# Fitting a minibinder to a SnoaL-like domain protein

This site on a SnoaL-like domain protein from Pseudomonadota poses a mixed chemical problem: aromatic and aliphatic side chains lie among acidic residues and exposed backbone. A binder has to cover the oily surface while leaving the polar groups with partners or access to water. All structures and outcomes here come from computational modelling of the interface, not from measurement.

Target sequence: MNFAEANKQLVREAFRPWEAGDSGPLFELIAEDVLWTVIGSTPASGVFHSKRALIDNAFAPLLDSLEDGLKTTFVDLAAEGEKVFLRFESTGHALNGVEYKQAYCWAMVMRDAKIVEITAYLDTDLLARVFA

Starting binder, a helical chain of 69 residues: SKEEELKARWRKAKVRVRKGAKEVLELLRKGEGDKEEDEKRLKNLEKAILRVLFQGPSEDDVKFAEENQ

Predicted structure:
Amino acid sequence: MNFAEANKQLVREAFRPWEAGDSGPLFELIAEDVLWTVIGSTPASGVFHSKRALIDNAFAPLLDSLEDGLKTTFVDLAAEGEKVFLRFESTGHALNGVEYKQAYCWAMVMRDAKIVEITAYLDTDLLARVFA
Amino acid sequence: SKEEELKARWRKAKVRVRKGAKEVLELLRKGEGDKEEDEKRLKNLEKAILRVLFQGPSEDDVKFAEENQ
């Protein structure tokens, strides 16, 4: 099995529990010192140099703005070399009334069975409206 | 219903957890307080953030959130 196929299998299997609400396996694949970019200019957007930084400065503010949590659904994934592209959707309801029906693509780099880089592509207008 | 009651309790408790995380993060950024204890508390609050964001509240999650200030 080449790197791309092995990485695809790791991500796909780690994602399955997330659809049932358990993001633990997927976040265990993410390196503590991951370089994580959330595109755009929203309050949750930026370049984060660790998993902790992303949680504290992007996910926590997003959680603050949602009525409840997010339901997450797999769409597909593809891989080549060390790169893995994961598409998924998340849905929730913002406190300000916005229906958060988000579509994500995480462009990831994997090394040694860990995710070391993530660029998160998404509908940034929708994300900004959650914070409005 | 039980589900709606749990969600209502969670909404109140998450404000406390989030306020606590912001306060600890500010202390760490300023270099104030007991660094080791503040790191431990922040790690626990971060786990709660991830669990609730992607899982939704269980009774245990709500209790944890209500007990952390």

Each trial makes replacements in the working design, the best binder so far, and is compared with it. Target residues are always labelled as such; all others belong to the binder.

## Trial 1

Q: What does Phe54Trp do in helix 2?

A: It is predicted to be very harmful. Phe54 nestles among target Trp18, Ser23, Phe27, Phe59 and Leu70. The tryptophan variant cannot be placed reliably, so no new contacts explain the loss. Phenylalanine stays.

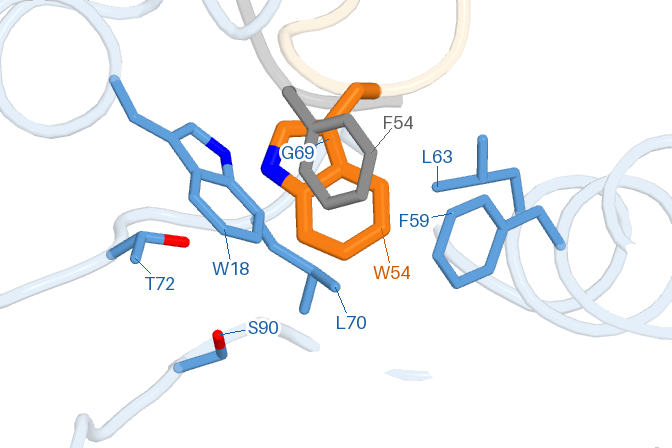
Phe54Trp, with the old side chain gray, the new one orange, and target residues including Trp18, Phe59 and Leu70 blue. In every panel, a dashed line is a polar contact in that particular model; some don't hold up in repeat predictions, and the text doesn't count them.

## Trial 2

Q: How does Arg11His + Arg18Tyr fare in helix 1?

A: The modelled interface deteriorates, and both arginines stay. Arg11 forms a salt bridge with target Glu67, and Arg18 with target Asp64. The variant's placement is uncertain, but losing positive charge beside these acids is a plausible cause.

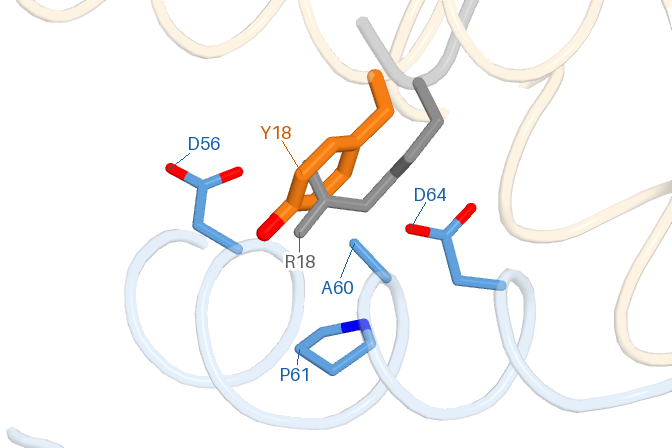
Arg18Tyr beside target Asp56, Ala60, Pro61 and Asp64.

## Trial 3

Q: What follows from Gln55Gly, at the end of helix 2?

A: The modelled interface improves greatly, and Gly55 enters the working design. Glutamine rests against target Gly21, whereas glycine only grazes target Gly21 and Leu70. Meanwhile, Arg18 gains a hydrogen bond to the backbone of target Ala60, and Leu53 reaches target Leu62. Removing the side chain may let the helix end settle more comfortably.

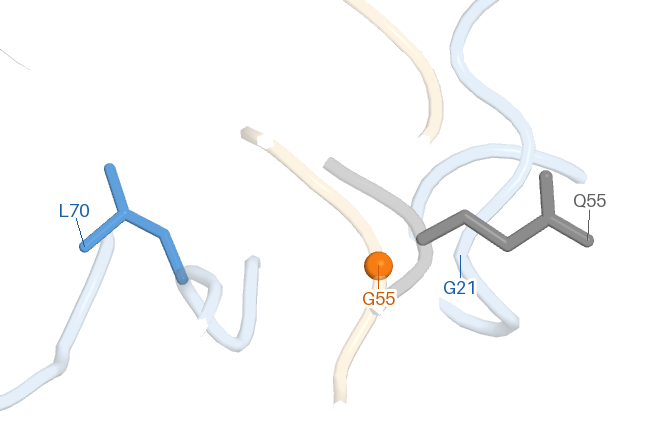
Gln55Gly near target Gly21 and Leu70.

## Trial 4

Q: What about Leu25Lys + Arg51Tyr, in helices 1 and 2?

A: The pair is predicted to be helpful and is kept. Lys25 turns a simple contact with target Asp56 into a salt bridge, a better chemical match for an acid. Tyr51 lies against target Asp22, which arginine only brushes. Either replacement could be responsible.

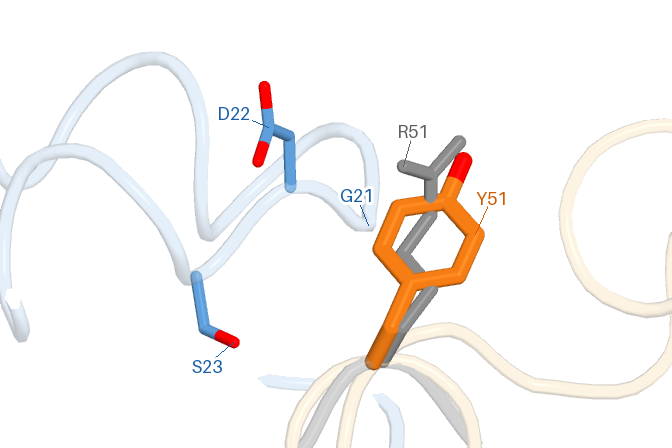
Arg51Tyr beside target Gly21, Asp22 and Ser23.

## Trial 5

Q: How does the binder respond to Leu50Ile + Gly56Asn, in helix 2 and the following loop?

A: The modelled interface holds level, and neither is adopted. Ile50 meets the same target residues as leucine: Phe27, Ile55 and Phe59. Position 56 trades faint contact with target Gly69 and Leu70 for faint contact with target Lys71.

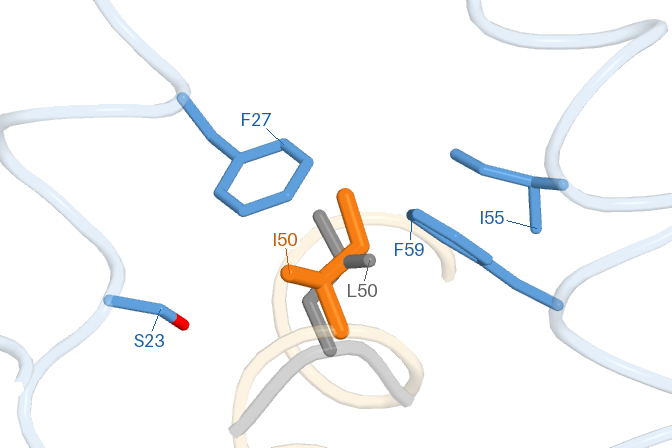
Leu50Ile among target Ser23, Phe27, Ile55 and Phe59.

## Trial 6

Q: What is the effect of Arg18His + Phe54Tyr?

A: The modelled interface deteriorates sharply, so the pair is dropped. His18 still touches target Asp64 but loses the salt bridge, and Tyr54 loses contact with target Phe59. The missing charge, a hydroxyl in oily surroundings, or both may be to blame.

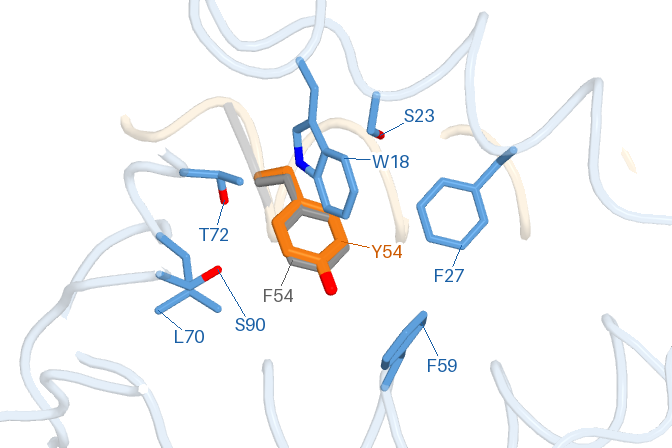
Phe54Tyr with target Trp18, Phe27, Phe59 and Leu70.

## Trial 7

Q: What does Asp38Leu do in helix 2?

A: It is predicted to be harmless but brings no gain, so Asp38 stays. Neither side chain makes lasting contact with the target.

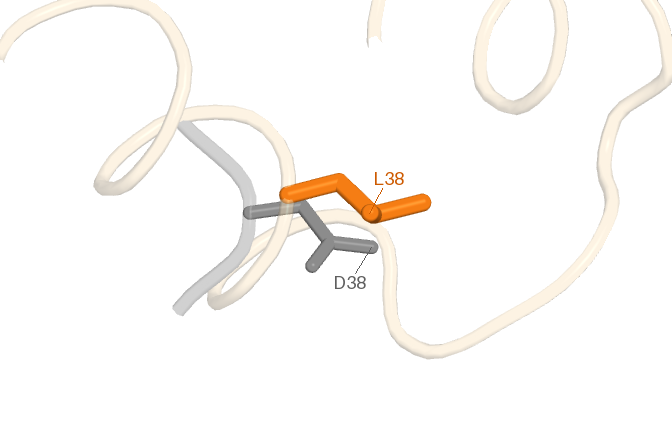
Asp38Leu, with no target residue close enough to draw.

## Trial 8

Q: How does Lys25Met + Glu46Ile fare, across helices 1 and 2?

A: This pair is predicted to be severely harmful and is discarded. Lys25 pairs with target Asp56, and Glu46 with target Arg52, although it also lies near that aspartate. The variant has no dependable placement, but nonpolar side chains cannot form these salt bridges, which may explain the loss.

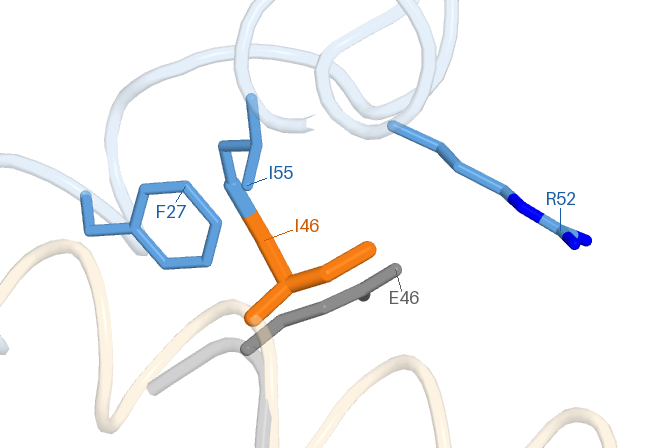
Glu46Ile near target Phe27, Arg52 and Ile55.

## Trial 9

Q: What happens with Phe54Leu?

A: The modelled interface deteriorates, and Phe54 remains. Leucine keeps contact with target Trp18, Ser23 and Phe27, and its backbone hydrogen-bonds to that tryptophan, but it loses target Phe59 and Leu70. The smaller side chain probably fills this hollow less well.

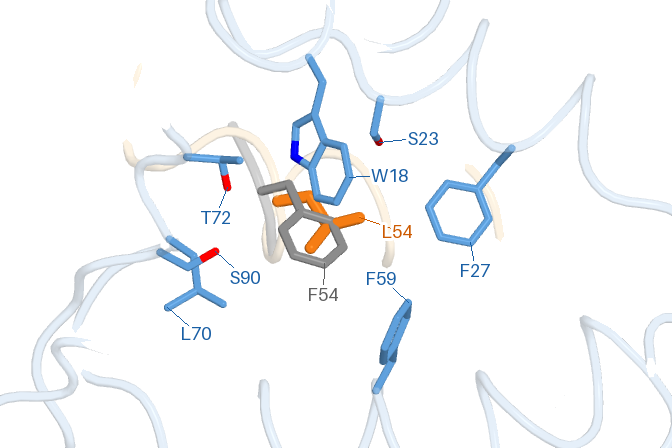
Phe54Leu among target Trp18, Phe27, Phe59 and Leu70.

## Trial 10

Q: What comes of Leu50Ile + Val52Leu in helix 2?

A: The modelled interface improves, and both join the working design. Their partners are unchanged: target Phe27, Ile55 and Phe59 for position 50, and target Leu63 for position 52. Neighbouring Ile49 gains contact with target Ile55 and Leu63, suggesting a snugger hydrophobic fit, although Lys47 loses its salt bridge to target Glu28.

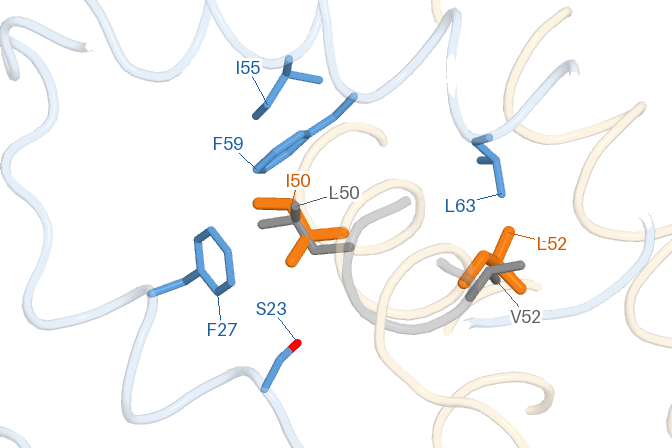
Leu50Ile + Val52Leu with target Phe27, Ile55, Phe59 and Leu63.

## Trial 11

Q: How does Lys43Thr + Phe54Val affect helix 2's fit?

A: The pair is predicted to be harmful and is set aside. Position 43 only skims target Arg52 either way. Val54 retains target Trp18 but loses target Phe27, Phe59 and Leu70. That echoes the leucine result, though Thr43 may also contribute.

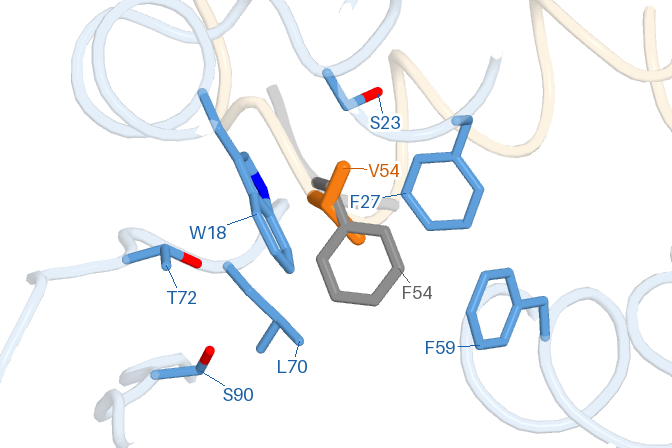
Phe54Val with target Trp18, Phe27, Phe59 and Leu70.

## Trial 12

Q: What about Tyr51Arg + Asp61Ala, in helices 2 and 3?

A: Together they are predicted to be helpful and are carried forward. Arg51 exchanges tyrosine's contact with target Gly24 for a salt bridge with target Asp22. Position 61 hardly meets target Gly21 in either form, but alanine removes negative charge near an acidic surface. Farther away, Lys7 and Arg11 gain salt bridges with target Asp68 and Glu67, respectively.

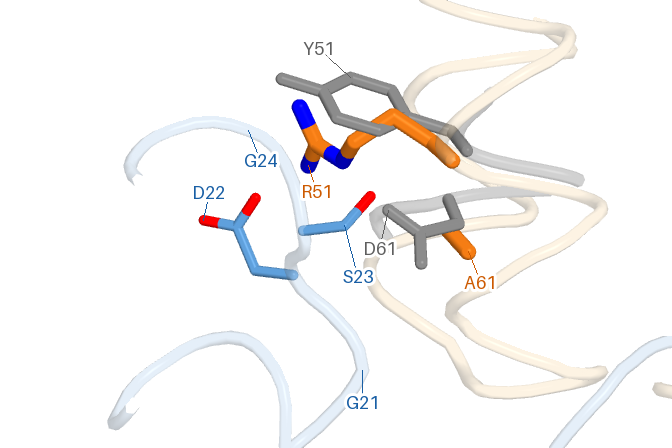
Tyr51Arg + Asp61Ala beside target Gly21, Asp22, Ser23 and Gly24.

## Trial 13

Q: What does Lys7Arg + Phe54Trp do, in helices 1 and 2?

A: The modelled interface is about as good as before, and the working design stands. Arg7 touches target Asp68 without lysine's salt bridge. Trp54 keeps phenylalanine's partners and adds target Phe88, Tyr104 and Trp106, so gain and loss may cancel. The contrast with trial 1 suggests that tolerance for tryptophan depends on the surrounding binder sequence.

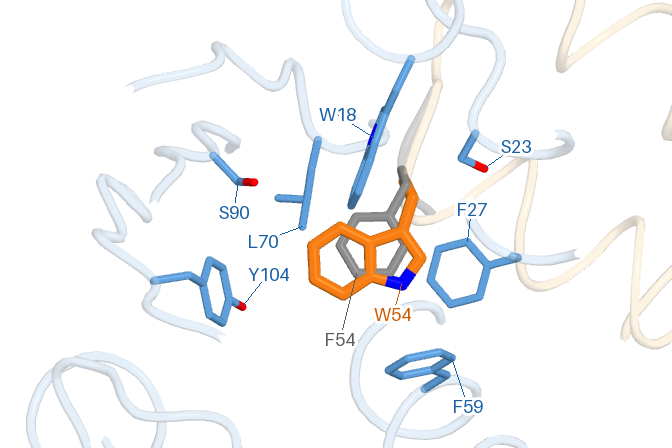
Phe54Trp among target Trp18, Phe27, Phe59, Leu70 and Tyr104.

## Trial 14

Q: How does Trp10Tyr + Ser58Asp fare, in helix 1 and the loop after helix 2?

A: The pair is predicted to be harmless, without a gain, and is not kept. Trp10 lies against target Leu63, Glu67, Asp68 and Gly69. Tyr10 retains target Asp68 and hydrogen-bonds to the backbone of target Gly69, perhaps offsetting the lost packing. Position 58 stays at the fringe, near target Ala20.

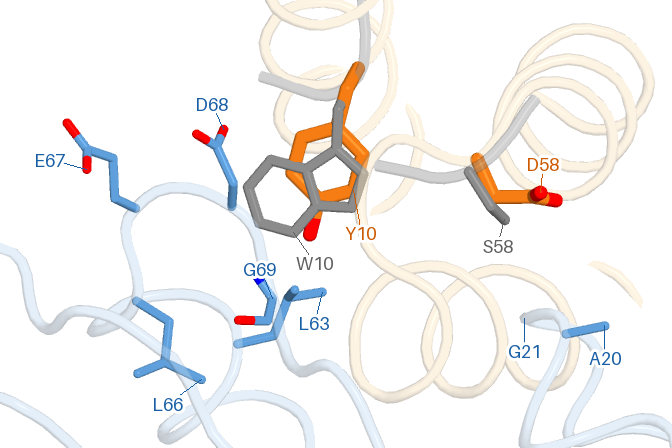
Trp10Tyr + Ser58Asp with target Ala20, Leu63, Asp68 and Gly69.

## Trial 15

Q: What does Arg51Tyr do by itself?

A: The modelled interface neither improves nor deteriorates appreciably, so Arg51 stays. Tyrosine replaces the salt bridge to target Asp22 with a hydrogen bond and leans on target Asp22 and Gly24. This near equivalence points to Asp61Ala as the source of the gain in trial 12 and, less directly, to Leu25Lys in trial 4.

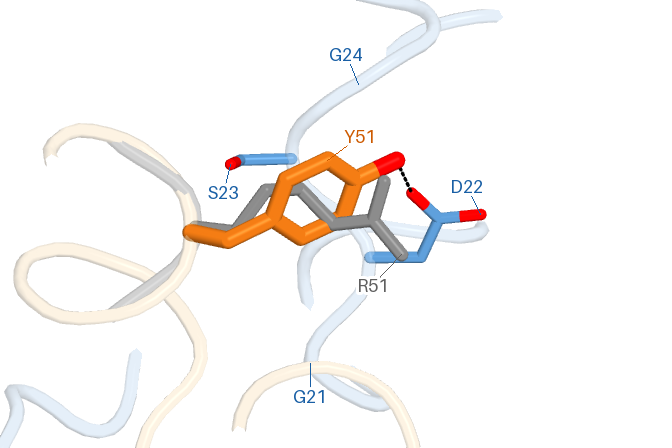
Arg51Tyr near target Gly21, Asp22, Ser23 and Gly24.

## Trial 16

Q: What follows from Trp10Tyr + Ile49Leu?

A: The predicted effect is neutral, and neither is retained. Tyr10 again trades packing for a hydrogen bond to target Gly69. Leu49 keeps target Ile55 and Leu63 and adds target Phe59 and Ala60, while Lys7 loses its salt bridge. These shifts may balance out.

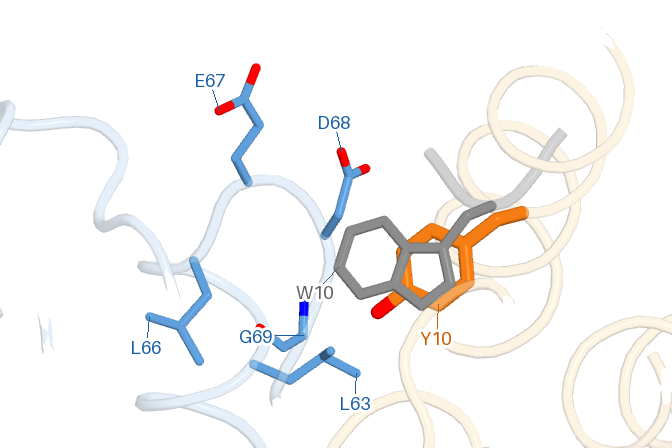
Trp10Tyr beside target Leu63, Leu66, Glu67, Asp68 and Gly69.

## Trial 17

Q: How does the binder respond to Lys7Tyr + Lys43Gln?

A: The pair is predicted to be harmless but no better, leaving the working design unchanged. Tyr7 gives up lysine's contact and salt bridge with target Asp68, and Gln43, like lysine, scarcely reaches target Arg52. The bridge from position 7 therefore seems dispensable.

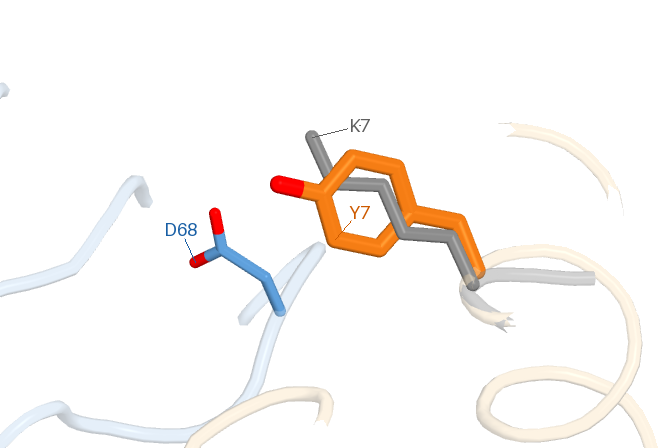
Lys7Tyr near target Asp68.

## What this target wants

The best design is the one from trial 12, whose modelled interface is confidently placed and greatly improved over the start. It carries Leu25Lys + Leu50Ile + Val52Leu + Gln55Gly + Asp61Ala.

Final sequence: SKEEELKARWRKAKVRVRKGAKEVKELLRKGEGDKEEDEKRLKNLEKAIIRLLFGGPSEDAVKFAEENQ

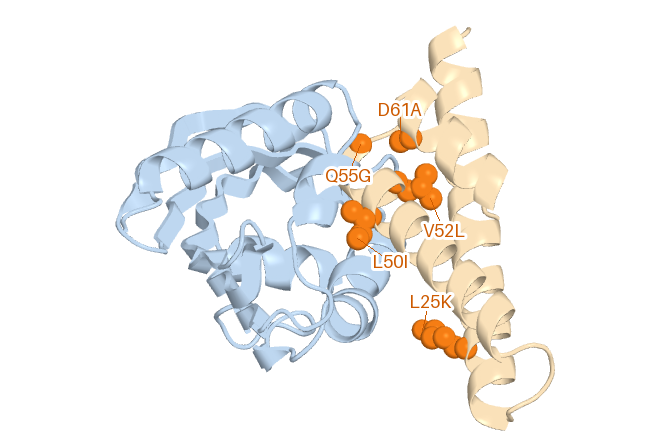
The whole final complex, with the target pale blue, the binder pale orange, and side chains that differ from the start as orange spheres.

The predictions favor a hydrophobic face on helix 2, where Ile49, Ile50, Leu52 and Leu53 together cover target Phe27, Ile55, Phe59, Leu62, Leu63 and Leu70. Position 54, beside target Trp18, suits a large aromatic side chain, with phenylalanine more dependable than tryptophan. Glycine at 55 gives the clearest single gain, and the flanking backbone at Leu53 and Gly56 hydrogen-bonds to target Leu70.

Around this core, the models favor complementary charges: Arg11 for target Glu67 and Asp68, Arg18 for target Asp64, Lys25 for target Asp56, and Glu39 and Glu46 for target Arg52. Lys14 adds hydrogen bonds to the target backbone. Alanine appears preferable to aspartate at 61, while positions 7, 10, 38 and 51 tolerate the alternatives tried. The predictions argue against shrinking Phe54 and, on the evidence of paired replacements, against stripping the charges from positions 11, 18, 25 and 46.